The surface this binder covers runs from a patch of strands across to neighbouring helices on an L,D-transpeptidase family protein from a Clostridiales bacterium. The binder is a 75-residue minibinder with two helices. All structures and outcomes here are a model's predictions, untested by experiment.

Target sequence: MKLMIIKSRRVLHLLENEKSRFVCPIALGREPLGTKKMEGDGKTPEGIYHICLVKADGKYGRSLGLDYPSAQDAMSAFNEGRIDEQTLEAINLAHAQSRRPPWGTPLGGEIYIHEGGTDSDWTAGCIAVSPSDMDEIYPIWERITQVVIVA

Starting binder: RRRYRISEREQRQIRRLSRFVSRLARPQNRLFREYLRAYRTGSPDYGASARRFARGPPFSRRLYREAVERIFAGS

The two are predicted to dock like this:
């Protein structure tokens, strides 16, 4: 199964075999236009991610951690001079081994889909869904093989 | 209501977007695997494979944004 997050429409779709089984509203980072480029920019990343960390008791409740930065995020950042080669290789190695990438780099990290209000874009870059909508997603997180975030 | 109904039109739009994402991602996934192989084996071709991955079709936010706009334009 896949999650399809469409930032411009403020929705999350749960896809099975390219059919949406479930749709819900979401809230984005406080700077909703554009992909995340650096820690602290308030933006929600755009790309193809995977769930790499699960918390029942995160700051805002149930939380699904994404493997941001992706290898694509890291390569773009390296080409733009935002990270060095050592940081690029550390992120790429983590993805090669299907591990959580380092979250202490200039690109930031700790991007979750987590419980919270969806009436406005208020996060530091995470994706908020209501607790009732999380009831549909959290129990089946192991079946979610990909999280796609598009503009 | 808290749950949204998903129309047949929206199902077709989501399917088109999902397929577009998959097609655009495939060349980049291939280049990443080539880069990883060269890295893991210490290949003298490592520098060239890194440049191909860096200059290959990226996850182009513009292309995805334009696709979303096109697919949902009749909404």
């Amino acid at each position: 199964m896949k999650l399809m997050i469409i930032k411009s429409r403020r929705v999350l779709h749960l896809l099975e075999n390219e059919k949406s089984r479930f749709v819900c509203p979401i809230a984005l980072g406080r700077e909703p236009l554009g992909t995340k480029k650096m820690e602290g920019d308030g933006k929600t990343p755009e790309g193809i991610y995977h769930i790499c960390l699960v918390k029942a008791d995160g700051k805002y409740g149930r939380s699904l951690g994404l493997d941001y930065p992706s290898a694509q995020d890291a390569m773009s950042a390296f080409n733009e001079g935002r990270i060095d080669e050592q940081t690029l290789e550390a992120i790429n190695l983590a993805h090669a081994q299907s591990r959580r990438p380092p979250w202490g780099t200039p690109l930031g990290g700790e991007i979750y889909i987590h419980e919270g209000g969806t009436d406005s874009d208020w996060t530091a870059g995470c994706i908020a869904v209501s607790p009732s909508d999380m009831d549909e997603i959290y129990p089946i997180w192991e079946r979610i093989t990909q999280v796609v975030i598009v503009a | 209501r808290r749950r949204y109904r998903i129309s047949e039109r929206e199902q077709r739009q989501i399917r088109r977007l999902s397929r577009f994402v998959s097609r655009l991602a495939r060349p980049q996934n291939r280049l990443f695997r080539e880069y990883l192989r060269a890295y893991r084996t210490g290949s003298p071709d490592y520098g060239a494979s890194a440049r191909r991955f860096a200059r290959g079709p990226p996850f182009s936010r513009r292309l995805y944004r334009e696709a979303v706009e096109r697919i949902f334009a009749g909404s």

Each mutant is built on the best design so far, called the template, and compared with it. Substitutions are always in the binder.

What does L36F do in the first helix, where leucine rests on target A96? The mutant is expected to be a stronger binder and becomes the template. The ring reaches target N92 and L93 as well as A96, probably covering more of that helix than leucine can.

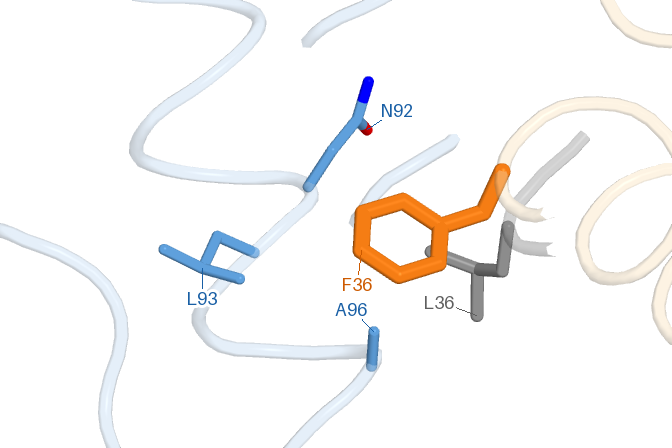
L36F beside target N92, L93 and A96, with the old side chain gray, the new one orange and target residues blue. Each close-up shows one of several predicted models, with close polar atoms joined by dashes; the discussion ignores those that don't recur across predictions.

What about Y39S+A50R, when Y39 hydrogen-bonds to target E89 and A50 only grazes target M75? By the model, binding is more likely, and both substitutions are kept. Serine makes no lasting contact, while arginine lies against M75. Its long chain may supply useful packing, but the two effects cannot be separated.

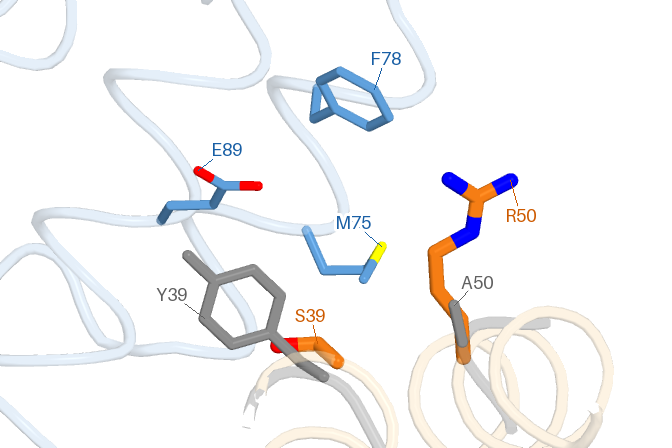
Y39S+A50R with target M75, F78 and E89.

Binder Q28 skims target Q72, and F53 sits on target A71, Q72 and M75. How does Q28S+F53H fare? It is expected to bind more weakly. Serine gains a hydrogen bond to Q72 and histidine keeps the same three neighbours, so the contacts alone do not explain the decline.

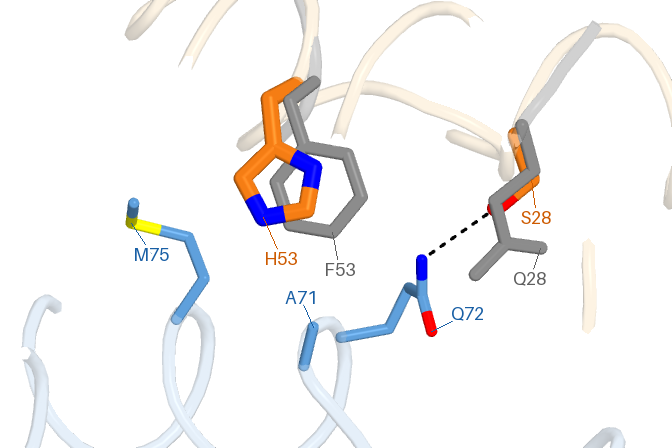
Q28S+F53H with target A71, Q72 and M75.

Binder L17 lies against target M4 and I6, so what follows from L17I? The model makes binding less likely. Isoleucine holds M4 but loses I6, suggesting that branching nearer the backbone fits this nonpolar patch less well.

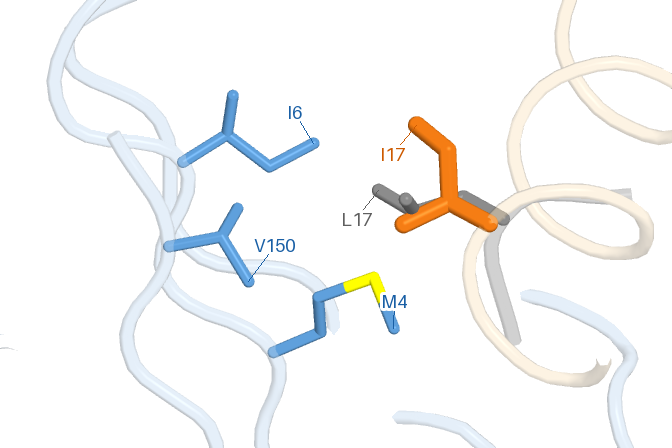
L17I with target M4, I6 and V150.

And the reverse exchange, I6L, in the binder's opening loop, where isoleucine touches target S20, F22 and V23? Expected binding is about the same, and the template stays. Leucine trades F22 for target H13, apparently an even swap.

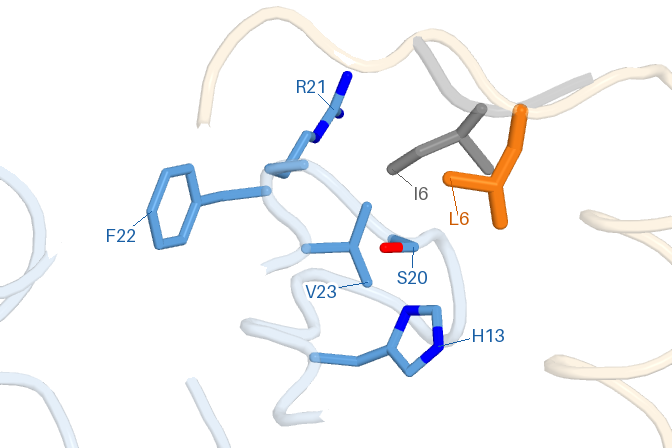
I6L with target H13, S20, F22 and V23.

What happens with I14N+S18V, given that I14 rests on target H13 and L15, and S18 brushes target M4, L15 and E18? This mutant is far less likely to bind, by the model. Valine settles against those three residues, but asparagine loses L15 and the binder shifts position. A polar group at 14 may be the cost, though either substitution could contribute.

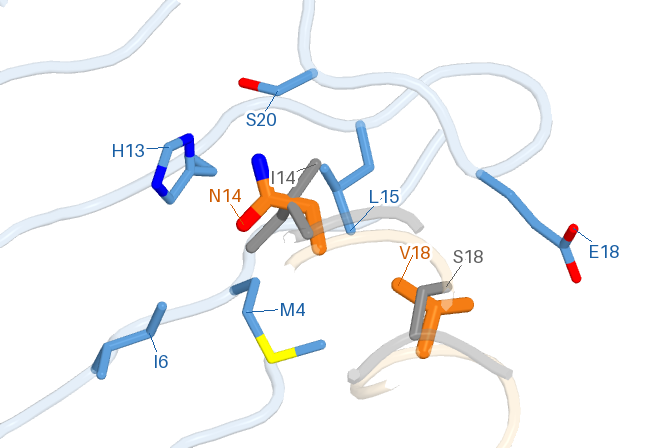
I14N+S18V with target M4, H13, L15 and E18.

How about I14N+F32H, which replaces the same isoleucine and a ring lying among target A71, N92, H95 and A96? A much weaker binder is expected. Asparagine keeps both H13 and L15 this time, while histidine touches A71 and H95, hydrogen-bonds to N92 and loses A96. Both sites become more polar, which plausibly makes them costlier to bury.

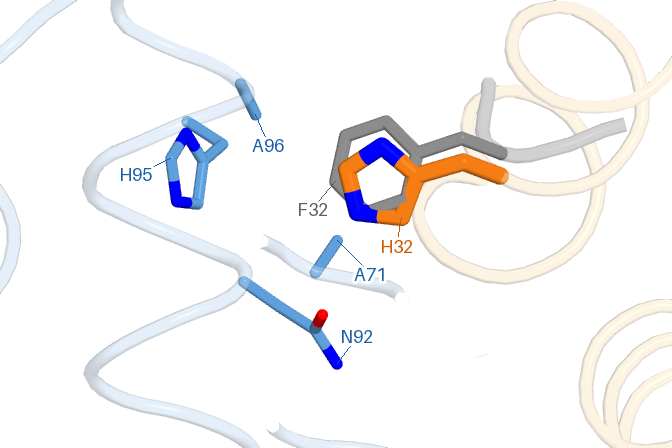
F32H with target A71, N92, H95 and A96.

Binder Y35 touches target M75 and hydrogen-bonds to target N92, while F72 leans on target I6 and R9. Where does Y35L+F72I lead? Binding becomes far less likely in the model. Isoleucine retains both partners, but leucine hardly reaches N92 and the binder moves. The lost tyrosine contacts are a plausible cause, though not an isolated one.

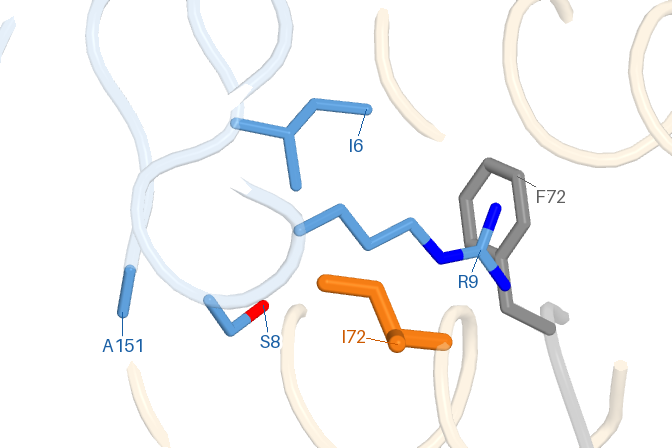
F72I with target I6, S8, R9 and A151.

Binder R61 touches target T35, hydrogen-bonds to the backbone of target E46 and forms a salt bridge with target D73. What does R61Q change? The predicted chance of binding is essentially level, and the template stands. Glutamine holds no steady contact, so arginine's links seem to add little overall, perhaps because water competes for them.

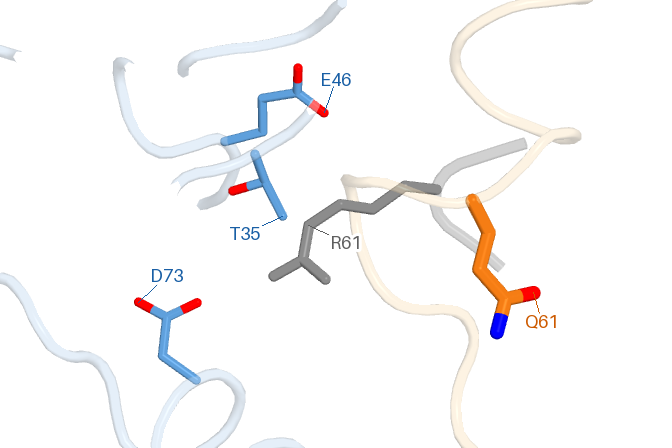
R61Q with target T35, E46 and D73.

What does I14Q alone do to the residue resting on target H13 and L15? The mutant is expected to be a far weaker binder. Glutamine keeps H13 and even hydrogen-bonds to it, but loses L15. Together with the asparagine mutants, this suggests that position 14 needs a nonpolar side chain.

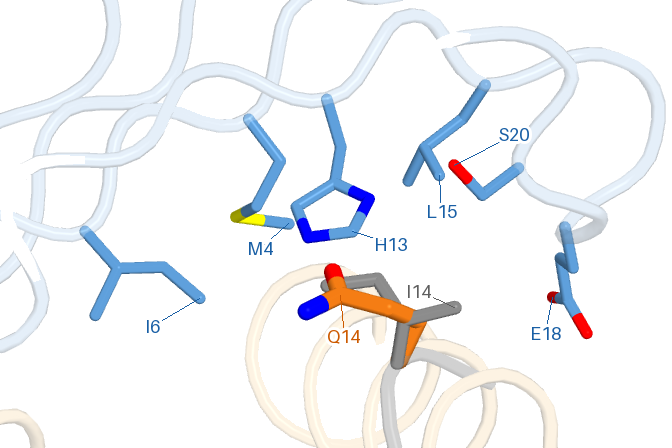
I14Q with target H13, L15 and their neighbours.

How does F53L play out on target A71, Q72 and M75, where the ring sits? By the model, it is much less likely to bind. Leucine reaches only M75, and binder F32 and Y35 lose contacts too. The ring may therefore support a whole cluster against the target's helices.

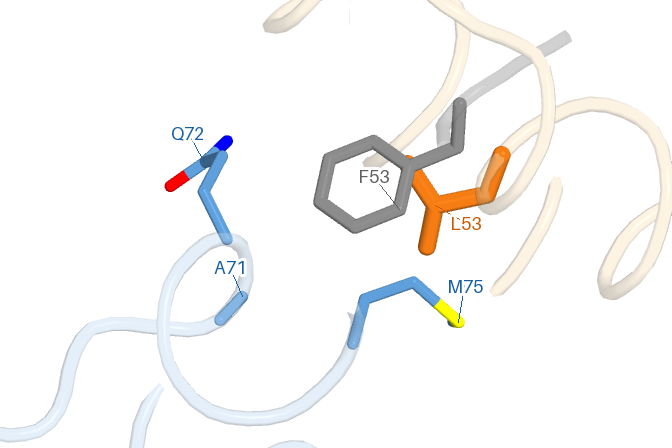
F53L with target A71, Q72 and M75.

Binder V21 touches target V148. What comes of V21F? Weaker binding is expected, even though phenylalanine adds target I48 and V150. Binder R65 loses target A151, so the larger group may disturb nearby packing, but the contacts give no firm explanation.

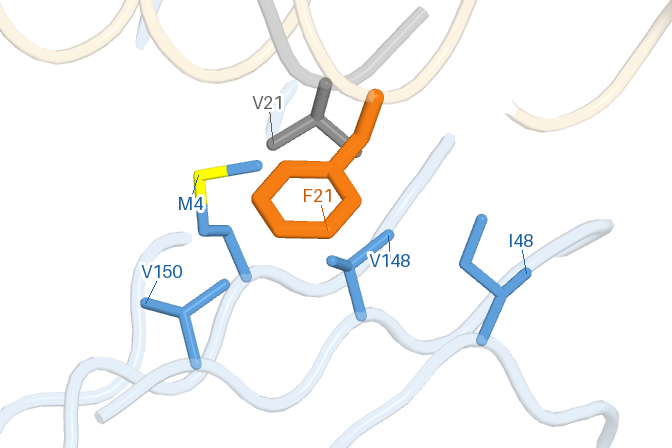
V21F with target I48, V148 and V150.

What if F53H is made by itself, replacing the ring on target A71, Q72 and M75? The model finds binding far less likely. Histidine keeps Q72 and M75 but loses A71. Since leucine also fares poorly, the site seems to need both the breadth and the nonpolar character of phenylalanine.

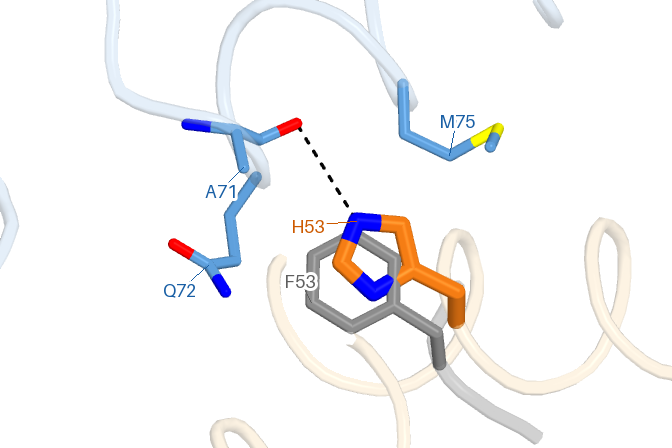
F53H with target A71, Q72 and M75.

With F32 set among target A71, N92, H95 and A96, and V68 on target I6 and V150, what is the effect of F32R+V68M? Expected binding is much weaker. Arginine only skirts target A71 and Q72, and methionine keeps just V150. Both sites lose packing, so either may be responsible.

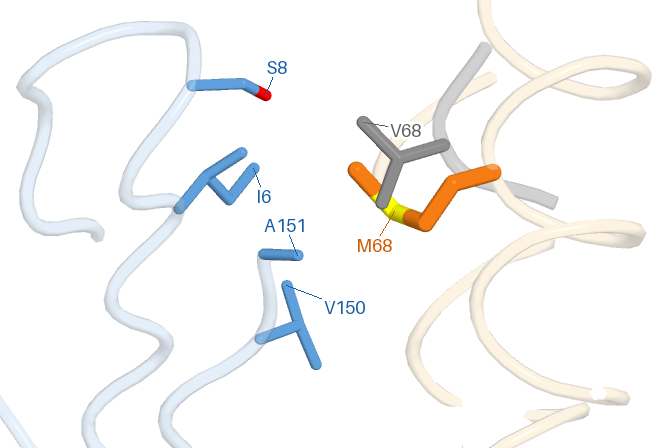
V68M with target I6, S8, V150 and A151.

What does R61L+S75D bring, when R61 engages target T35, E46 and D73, and the binder's terminal S75 just grazes target R9? This mutant is more likely to bind, by the model, and becomes the template. Leucine lies against T35 and E46, and aspartate forms a salt bridge with R9. The new packing, the charge pair or both could account for the gain.

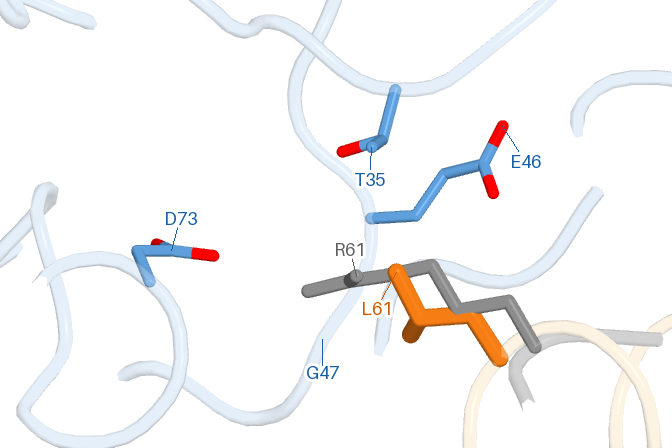
R61L with target T35, E46, G47 and D73.

Binder A25 is in slight contact with target I48, and Y64 rests on target V150. How does A25L+Y64W compare? It is expected to be a much weaker binder. Leucine meets I48 and tryptophan keeps V150, but binder L61 loses target T35 and E46, and binder P57 loses target Q72. The added bulk may displace that stretch of the binder.

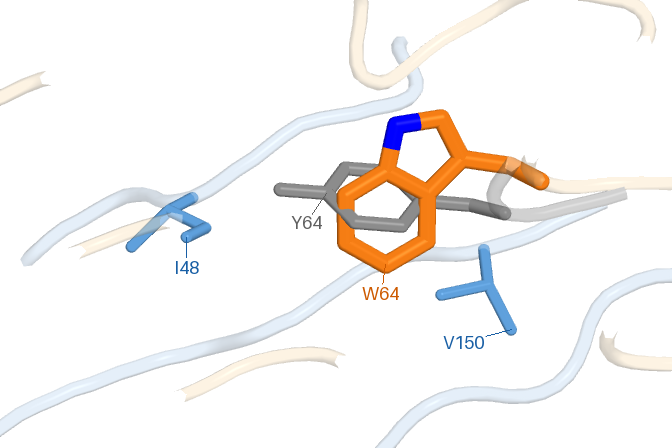
Y64W with target I48 and V150.

What of L17E+Y46R, where L17 covers target M4 and I6, and Y46 scarcely meets target E85? Binding is far less likely, by the model. Glutamate leaves the nonpolar patch for a salt bridge with target R9, and arginine finds no stable partner. As with L17I, lost packing at 17 is a reasonable suspect, though Y46R may contribute.

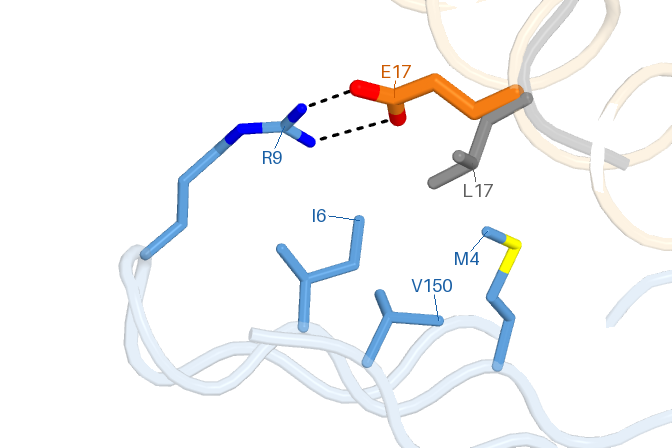
L17E with target M4, I6, R9 and V150.

Binder R40 brushes target L93, while L61 lies on target T35 and E46. What results from R40Y+L61F? A weaker binder is expected. Tyrosine makes no sustained contact, and phenylalanine only skims target E46 and D73. The ring may fit less well than leucine, but it is not tested alone.

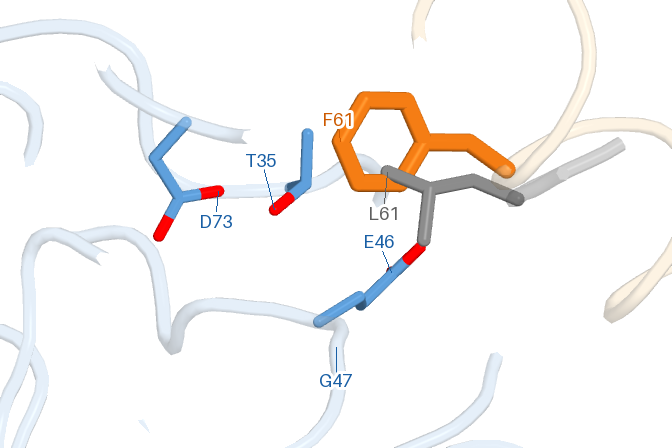
L61F with target T35, E46, G47 and D73.

The best design carries L36F+Y39S+A50R+R61L+S75D. It is expected to be a far stronger binder than the starting design, and its interface is predicted with confidence. In this model, binder R50 also touches target F78 and forms a salt bridge with target E85.

Final binder: RRRYRISEREQRQIRRLSRFVSRLARPQNRLFREYFRASRTGSPDYGASRRRFARGPPFSLRLYREAVERIFAGD

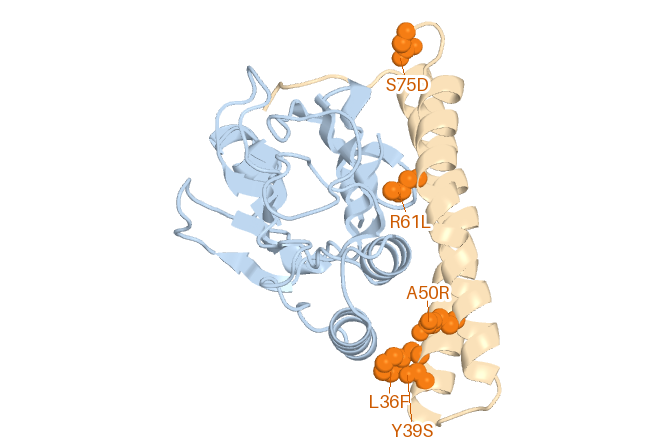
The final complex, with the target pale blue, the binder pale orange and side chains that differ from the start as orange spheres.

So what does this target want? On its strands, the predictions favor nonpolar side chains of the right shape: binder I14 against target H13 and L15, L17 against target M4 and I6, and a compact V21 by target V148. On its helices, they favor aromatic rings, with the clearest evidence for binder F53 on target A71, Q72 and M75, and F36 on target N92, L93 and A96. Binder F32 and Y35 appear to belong to that cluster, though they are only changed in pairs.

Also from paired substitutions, the predictions favor arginine at binder position 50, leucine at 61 and an acidic end near target R9. Binder position 6 accepts either leucine or isoleucine, and the polar contacts of Y39 and R61 seem dispensable. The predictions argue against polar side chains at 14 and 53, probably also at 17 and 32, and against extra bulk around target I48 and V150. In these mutants, a new hydrogen bond or salt bridge does not make up for lost nonpolar packing.